Mutating a minibinder against a flavodoxin-like protein

The target was a flavodoxin-like domain-containing protein from Bacteroidales.

Target sequence: MSTMKTRILALLTLVVMCTAGTFAQDRKILVAYFSWSGNTQHVAEYIARQTGGTLFRIEPVKPYPTEYTPCTEVAKAEKEQNARPAIKNRVADWDSYDTVFIGCPVWWWTAPMIINTFAESYNFKGKTVVPFCTYASTYRDETLAKIAELTPDARHLKGFGAVDRNTEGITEWLKEIKLAK

Starting minibinder: MEIKKPKIIEVNGKKIKIVPYEYNKNGDLLVFVFEYDKETGRWKPLEDEGLYPITLEEAEELLEAMQ

A model of the two together, with the target as the first chain:
């Protein structure tokens, strides 16, 4: 192995194998969610089990009221003020995740403003985002679209909406988007 | 139904509270709808997962389905 061409070829082969191995390496999945009633948490936990993803609960510095009417008032004020409610926790090892599920309930016809805070706190370039939400009867598509809009540097896969905490159809959806274990 | 302030009615033996909120851009009255929960002594939203008001027409349709 004394010729220049032989040493360069061996080095290029090693670099290609290293980079190919890096791209073929198992990438981690993050399942990030905000939940108030527990329905989004239930759905997020199911997704994490079906994908092998790591759960991250988005936790506000200031807790939302536990009663419905006070919570609607706080949520409406946040939306009207275009607020960024502070989050008290952070994702560890953000760069290690290549796929990020982002989930929330429907608040005031869209994603809660704390989702804006989360989306704006991290770099999504090169990542894949998968929106999901829990909803009652309407505003599923609007909420899923808002999550995608908040992460414009990411690639996006088809999102999912669960009625209340019903997990029916989630495994089939995850297989469709090639993320089921 | 005309609603200027919170109204309590009975539907199929259940106490229902309809709370007017505002009119949307189409002129529809938006309302919040609650059912009284005797076990907790509190008003709970008629629909569990949805932090937003609905039109009065939608509310009337939900209440009719309860009968």

All structures and binding effects described here were computed, not measured.

Round 1 combined Phe34→Val, Glu47→Tyr and Glu49→Asn in the binder. Phe34 had rested against target Tyr68 and Glu47 against target Ala136, while Glu49 hydrogen-bonded to target Ser37, Asn39 and Thr134. Put simply, these mutations were predicted to make the binder stick less tightly, so the starting sequence remained the working design. No reliable model of the complex emerged to show which change was responsible.

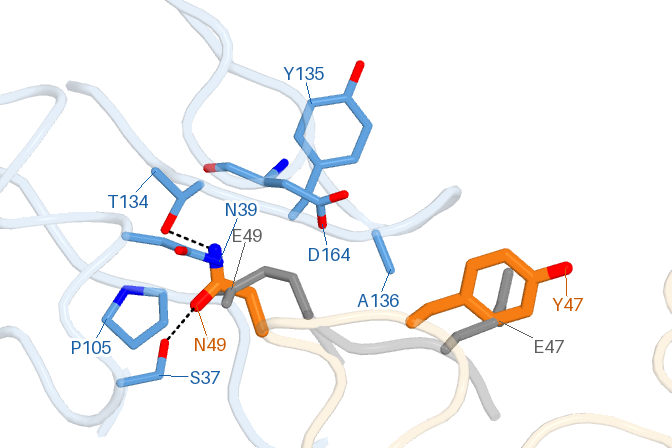
Glu49→Asn and Glu47→Tyr near target Ser37, Asn39 and Ala136, with old side chains in gray, new ones in orange and target residues in blue. These views use one predicted model apiece and draw its polar contacts as dashes; a bond that most other predictions lack is treated as absent in the text.

Round 2 tried Tyr52→Asn in a binder loop, where the tyrosine had lain against target Val106, Trp109 and Tyr139. When it was introduced, the modelled complex was about as tight as before, and the mutation was not kept. Asn52 touched target Trp108 and Trp109, and the backbone of binder Pro53 gained a hydrogen bond to that same Trp109, perhaps offsetting the loss of the ring.

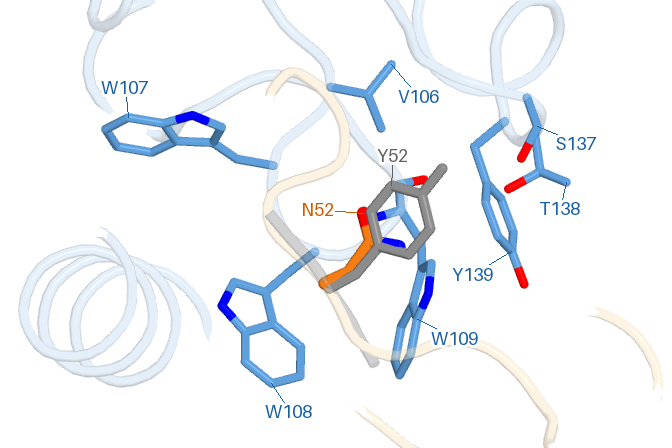
Tyr52→Asn beside target Val106, Trp108, Trp109 and Tyr139.

Round 3 brought together Leu30→Tyr, Phe32→Leu and Tyr52→Trp. Leu30 and Tyr52 had both touched target Trp109, and Phe32 had met target Tyr68, Thr72 and Trp108. Computationally, this binder bound far less favorably than the working design and was dropped. It could not be placed with confidence; resizing several hydrophobic side chains at once may have spoiled their fit.

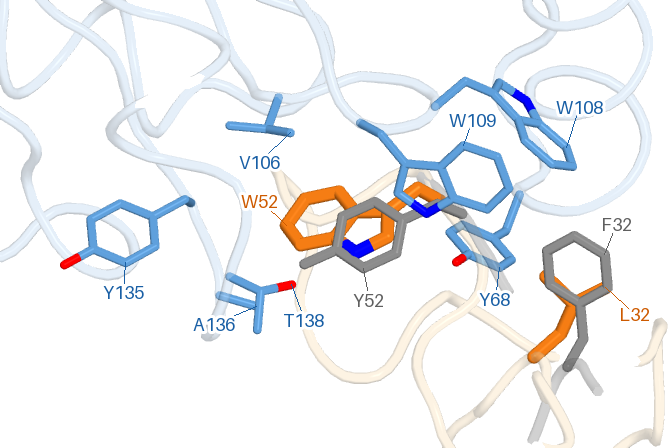
Tyr52→Trp and Phe32→Leu with target Tyr68, Trp108 and Trp109.

Round 4 made a single mutation, Tyr21→Trp, at a binder strand position that leaned on target Trp108. Basically, it pushed predicted binding sharply downward, and tyrosine stayed. The larger ring may have been hard to accommodate in this design, though there was no dependable structure to confirm it.

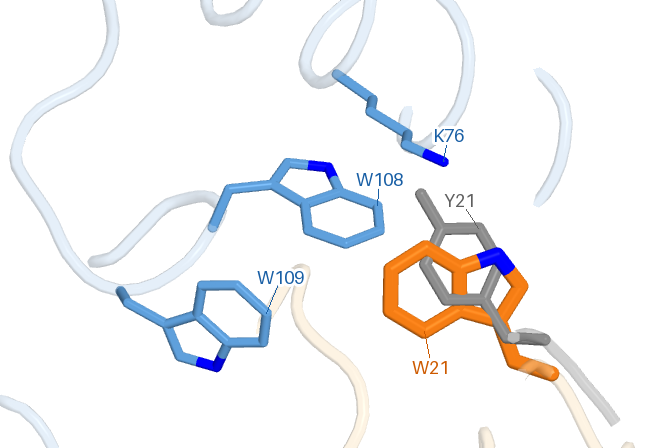
Tyr21→Trp near target Lys76, Trp108 and Trp109.

Round 5 tested Tyr52→Lys, replacing the ring that contacted target Val106, Trp109 and Tyr139. Put simply, the binder was predicted to stick much less tightly, and lysine was rejected. Its contacts were uncertain, but a charged group is costly to strip of water and plausibly suited these largely nonpolar neighbors poorly.

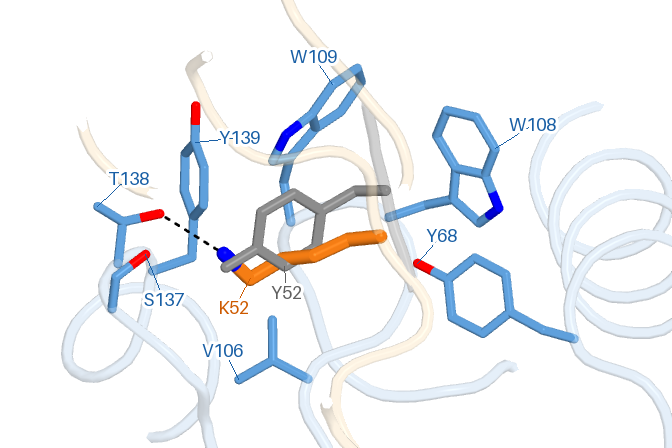
Tyr52→Lys among target Val106, Trp109 and Tyr139.

Round 6 combined Leu30→Val, Phe34→Tyr and Gly50→Asn. Leu30 had touched target Trp109, while Phe34 pressed on target Tyr68 and the Gly50 backbone hydrogen-bonded to it. When these mutations were introduced, the computed complex was weaker, and they were set aside. With no trustworthy structure, the loss could not be traced to any one of them.

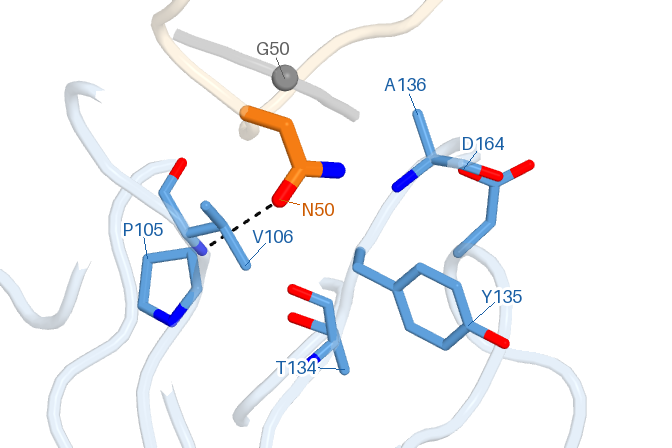
Gly50→Asn near target Val106, Tyr135 and Ala136.

Round 7 introduced Tyr21→Phe, Glu47→Thr and Leu51→Trp. Tyr21 and Glu47 had contacted target Trp108 and Ala136, respectively. Leu51 had nestled among target Trp36, Tyr68, Cys71, Thr72 and Trp107, its backbone pairing with that of target Val106 and Trp108. Computationally, the mutant bound far worse than the working design and was discarded. No convincing placement was found, but tryptophan may have been too large for the leucine's pocket.

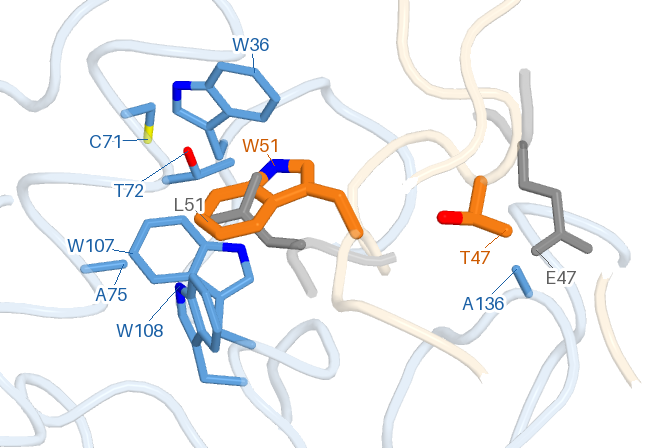
Leu51→Trp and Glu47→Thr with target Trp36, Cys71, Trp107 and Ala136.

Round 8 tried Phe32→Tyr, Glu49→Lys and Leu51→Phe. These altered the ring beside target Tyr68 and Trp108, the acid bonded to target Ser37, Asn39 and Thr134, and the leucine in the pocket. Basically, they drove predicted binding steeply downward, and none was kept. The binding geometry was unresolved, leaving charge reversal and crowding of the pocket as possible causes.

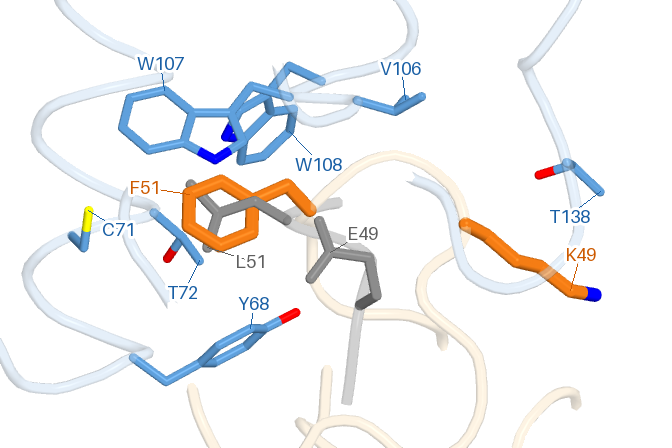
Leu51→Phe and Glu49→Lys near target Tyr68, Cys71, Thr72 and Trp107.

Round 9 changed the binder loop with Glu47→Thr, Glu49→Asp and Gly50→Val. Glu47 had touched target Ala136, Glu49 had reached target Ser37, Asn39, Pro105, Thr134 and Tyr135, and Gly50 had offered only its backbone bond to target Tyr68. Put simply, the trio was predicted to make the binder stick more tightly, and this became the working design.

Thr47 still touched target Ala136. The shorter Asp49 retained the hydrogen bond to target Ser37 and lay against target Trp36 and Asn39. Val50 preserved the backbone bond and added contact with target Tyr135 and Ala136, while binder Tyr52 now reached target Trp108. The valine's added nonpolar surface was a plausible source of the gain, although no variant isolated it.

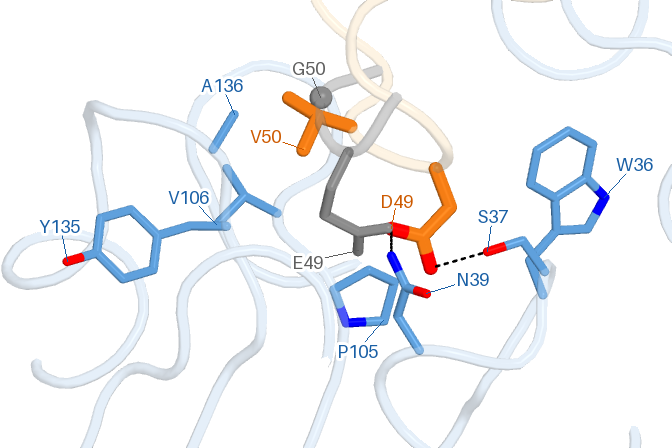
Glu49→Asp and Gly50→Val beside target Ser37, Asn39, Tyr135 and Ala136.

Round 10 combined Asp49→Tyr, Pro53→Lys and Glu58→Ser. Asp49 had bonded to target Ser37, Pro53 had rested on target Trp108 and Trp109, and Glu58, in the binder's helix, had grazed target Ser137 and Thr138. When they were introduced, the predicted complex was much weaker, so the working design stood. No reliable structure resulted, but losing either the small acid or the rigid proline could have unsettled the loop.

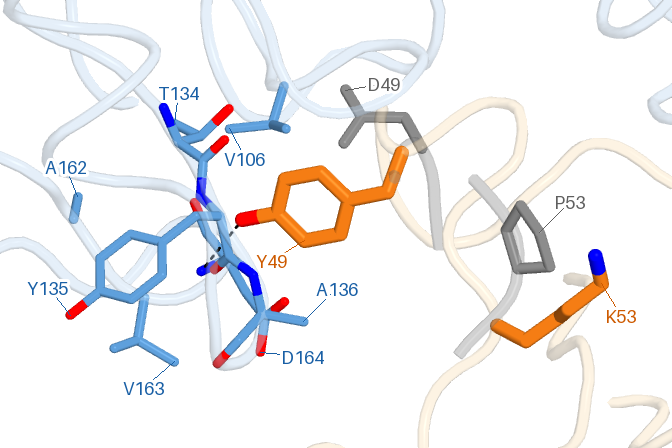
Asp49→Tyr and Pro53→Lys with target Val106, Thr134, Tyr135 and Asp164.

Round 11 tested Phe32→Tyr, Asp49→His and Val50→Leu. Phe32 had contacted target Tyr68 and Trp108, Asp49 target Trp36, Ser37 and Asn39, and Val50 target Tyr135 and Ala136. Computationally, this binder compared very unfavorably with the working design and was abandoned. Its position on the target was uncertain, so crowding by the larger loop residues remained a guess.

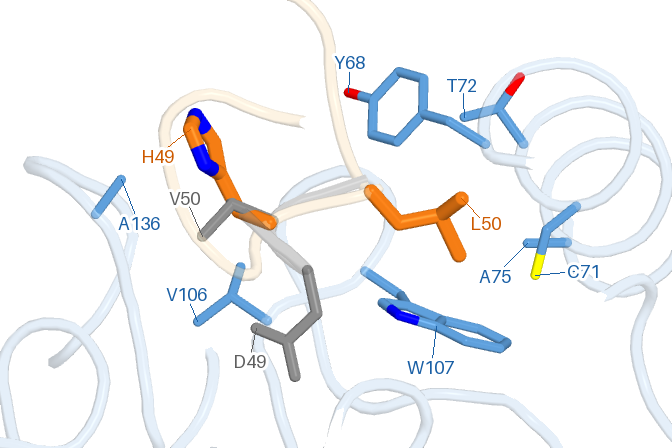
Asp49→His and Val50→Leu near target Tyr68, Val106, Trp107 and Ala136.

Round 12 applied Tyr52→Asn to the current loop. Here the tyrosine had touched target Val106, Trp108, Trp109 and Tyr139 and hydrogen-bonded to target Thr138. Basically, the mutation pushed predicted binding upward, and it was carried forward.

Asn52 lay against target Trp108 and Trp109 and hydrogen-bonded to their backbone, a role well suited to a short amide. Binder Asp49 traded target Ser37 for Thr134, binder Thr47 left target Ala136 to bond with target Tyr68, and binder Asp48 came close to target Asp164. Since the same mutation had been neutral in round 2, its benefit apparently depended on the loop changes from round 9.

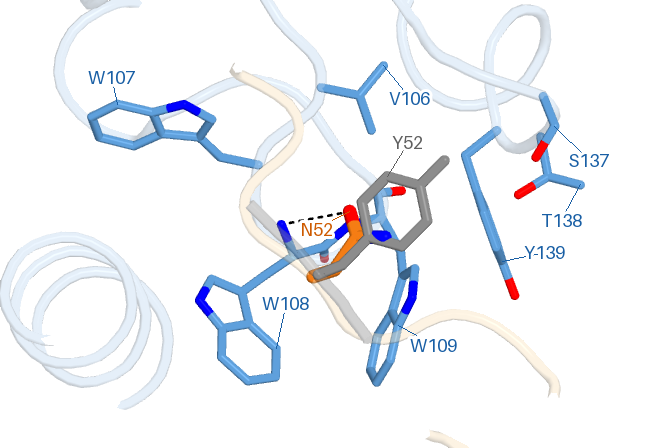
Tyr52→Asn with target Trp108, Trp109 and Thr138.

Round 13 tried Phe32→Tyr alone, adding a hydroxyl to the ring that met target Tyr68 and Trp108. Put simply, the binder was expected to stick much as before, and phenylalanine stayed. Tyr32 touched only target Tyr68. Binder Leu51 lost its backbone pairing with target Trp108, while binder Thr47 regained target Ala136, so small gains and losses may have cancelled.

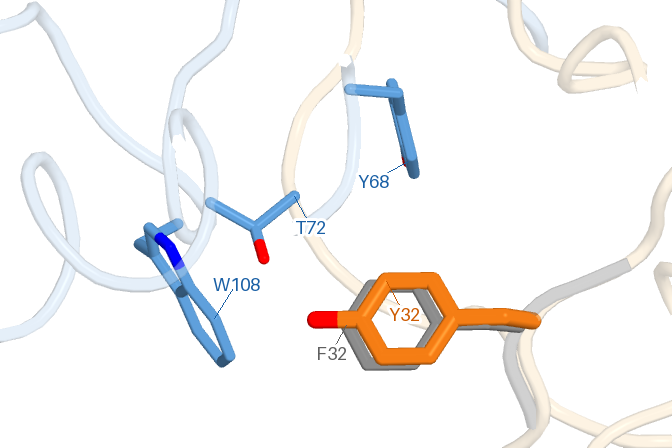
Phe32→Tyr beside target Tyr68, Thr72 and Trp108.

Round 14 made Asp48→Gly. This loop aspartate had hydrogen-bonded to target Asn39 and sat near target Asp164. When glycine was introduced, the modelled complex was tighter, and the mutation joined the working design. Gly48 only brushed the target. Binder Thr47 exchanged its bond to target Tyr68 for contact with target Ala136, and binder Leu51 no longer paired backbone to backbone with target Trp108. Relief of repulsion between the negative charges probably outweighed the lost bonds, though glycine's flexibility could also have helped.

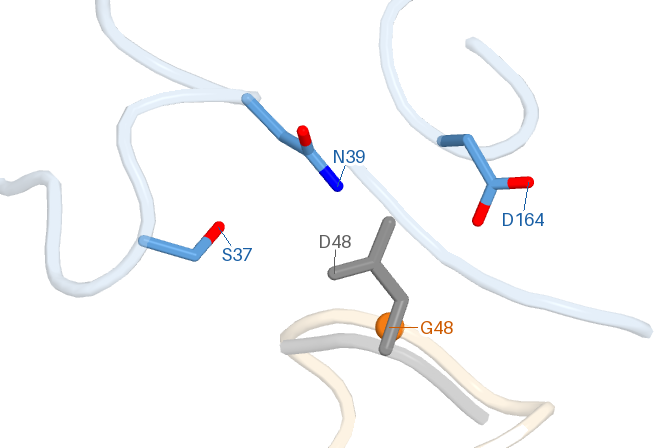
Asp48→Gly near target Ser37, Asn39 and Asp164.

Round 15 tested Leu51→Trp by itself, in the pocket lined by target Trp36, Tyr68, Cys71, Thr72 and Trp107. Computationally, the mutant bound far less well than the working design, and leucine was retained. No credible complex was obtained, but this mutation alone sufficed for the loss, suggesting that the pocket lacked room for a double ring.

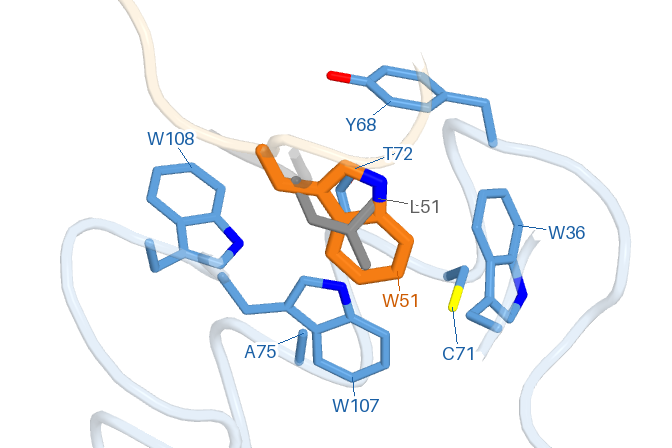
Leu51→Trp among target Trp36, Tyr68, Cys71, Thr72 and Trp107.

Round 16 introduced Lys25→Ala at a binder loop position with no lasting target contact. Basically, it left predicted binding where it was and was not adopted. Alanine made no steady contact either, which probably explained the indifference.

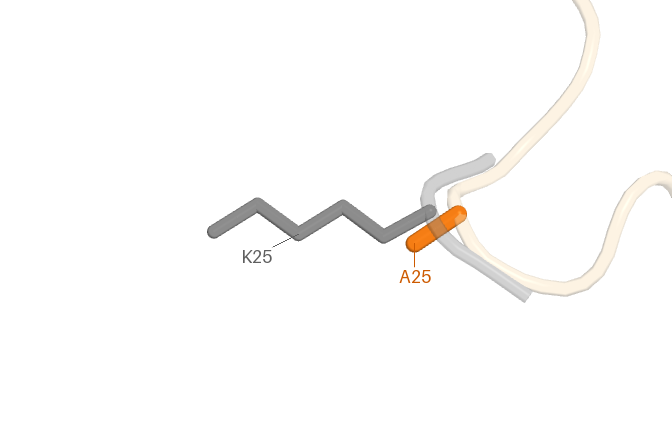
Lys25→Ala, with no target residue near enough to be drawn.

Round 17 tried Asn52→Tyr, exchanging the amide bonded to the backbone of target Trp108 and Trp109 for the original ring. Put simply, the binder was predicted to stick far less tightly, so asparagine stayed. Tyr52 recovered its contacts with target Val106, Thr138 and Tyr139, and binder Leu51 its backbone pairing with target Trp108. However, binder Pro53 lost its backbone bond to target Trp109, and binder Glu58 lost its hold on target Thr138. In this setting, the ring seemed to displace interactions worth more than those it supplied.

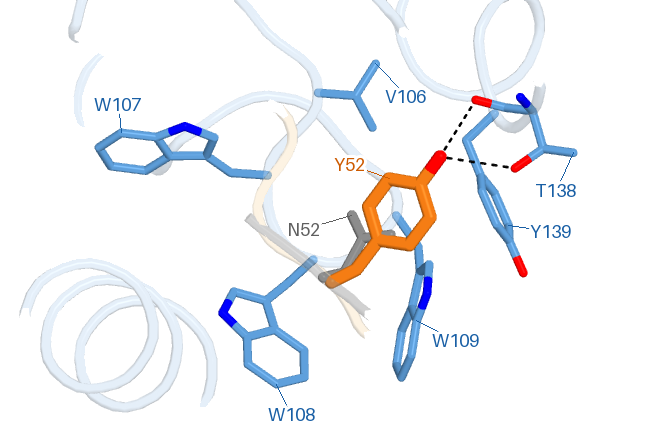
Asn52→Tyr beside target Trp108, Trp109, Thr138 and Tyr139.

Round 18 combined Tyr21→Trp, Leu56→Val and Glu61→Ala. Tyr21 had hydrogen-bonded to target Lys76 and leaned on target Trp108, whereas the other two, in the binder's helix, had no persistent target contact. When they were introduced, the computed complex was about equally tight, and none was kept. Trp21 lay against target Lys76 and Trp108 without the hydrogen bond, and binder Pro53 lost its bond to target Trp109. The contacts did not explain why tryptophan was tolerated here but not in round 4.

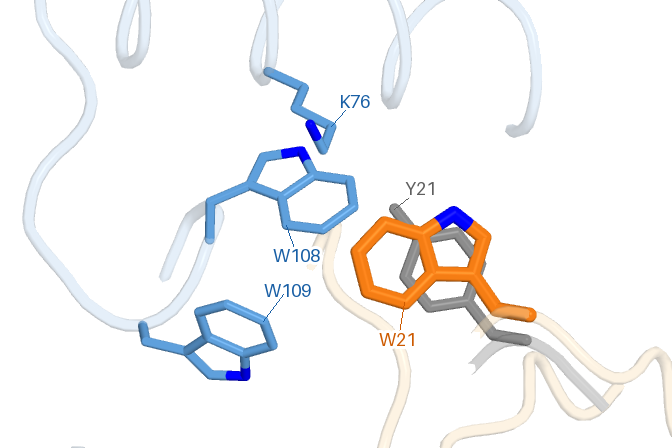
Tyr21→Trp with target Lys76, Trp108 and Trp109.

The best design was the one from round 14, carrying Glu47→Thr, Asp48→Gly, Glu49→Asp, Gly50→Val and Tyr52→Asn. It was predicted to bind far better than the starting minibinder, and its interface was modelled with confidence.

Final sequence: MEIKKPKIIEVNGKKIKIVPYEYNKNGDLLVFVFEYDKETGRWKPLTGDVLNPITLEEAEELLEAMQ

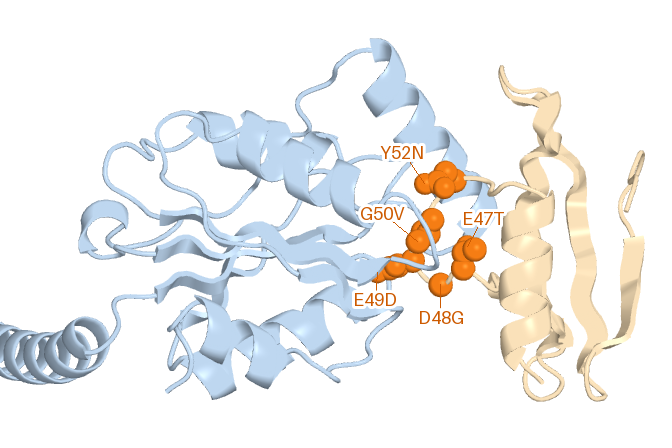
The whole final complex, with the target in pale blue, the binder in pale orange and side chains that differ from the start as orange spheres.

Overall, the predictions favored an interface carried by the binder loop from 47 to 53, with Leu51 filling the pocket around target Trp36, Tyr68 and Trp107. They favored compact neighbors: threonine at 47, aspartate at 49 bonding to target Thr40 and Thr134, and valine at 50 against target Tyr135 and Ala136, though these three were supported only as a set. With them in place, the preferred residues were glycine at 48, near the negative charge of target Asp164, and asparagine at 52, bonding to the backbone of target Trp108 and Trp109.

Around that core, the favored design kept the rings and nonpolar side chains of binder Tyr21, Leu30, Phe32, Phe34, Pro45 and Pro53 over target Tyr68, Trp108 and Trp109, with binder Glu58 bonding to target Ser137 and Thr138. The predictions argued against tryptophan at 51, lysine at 52 and, once the loop was remodelled, aspartate at 48 or tyrosine at 52. Every variant without an acid at 49 was also predicted to bind more weakly, though each carried other mutations too.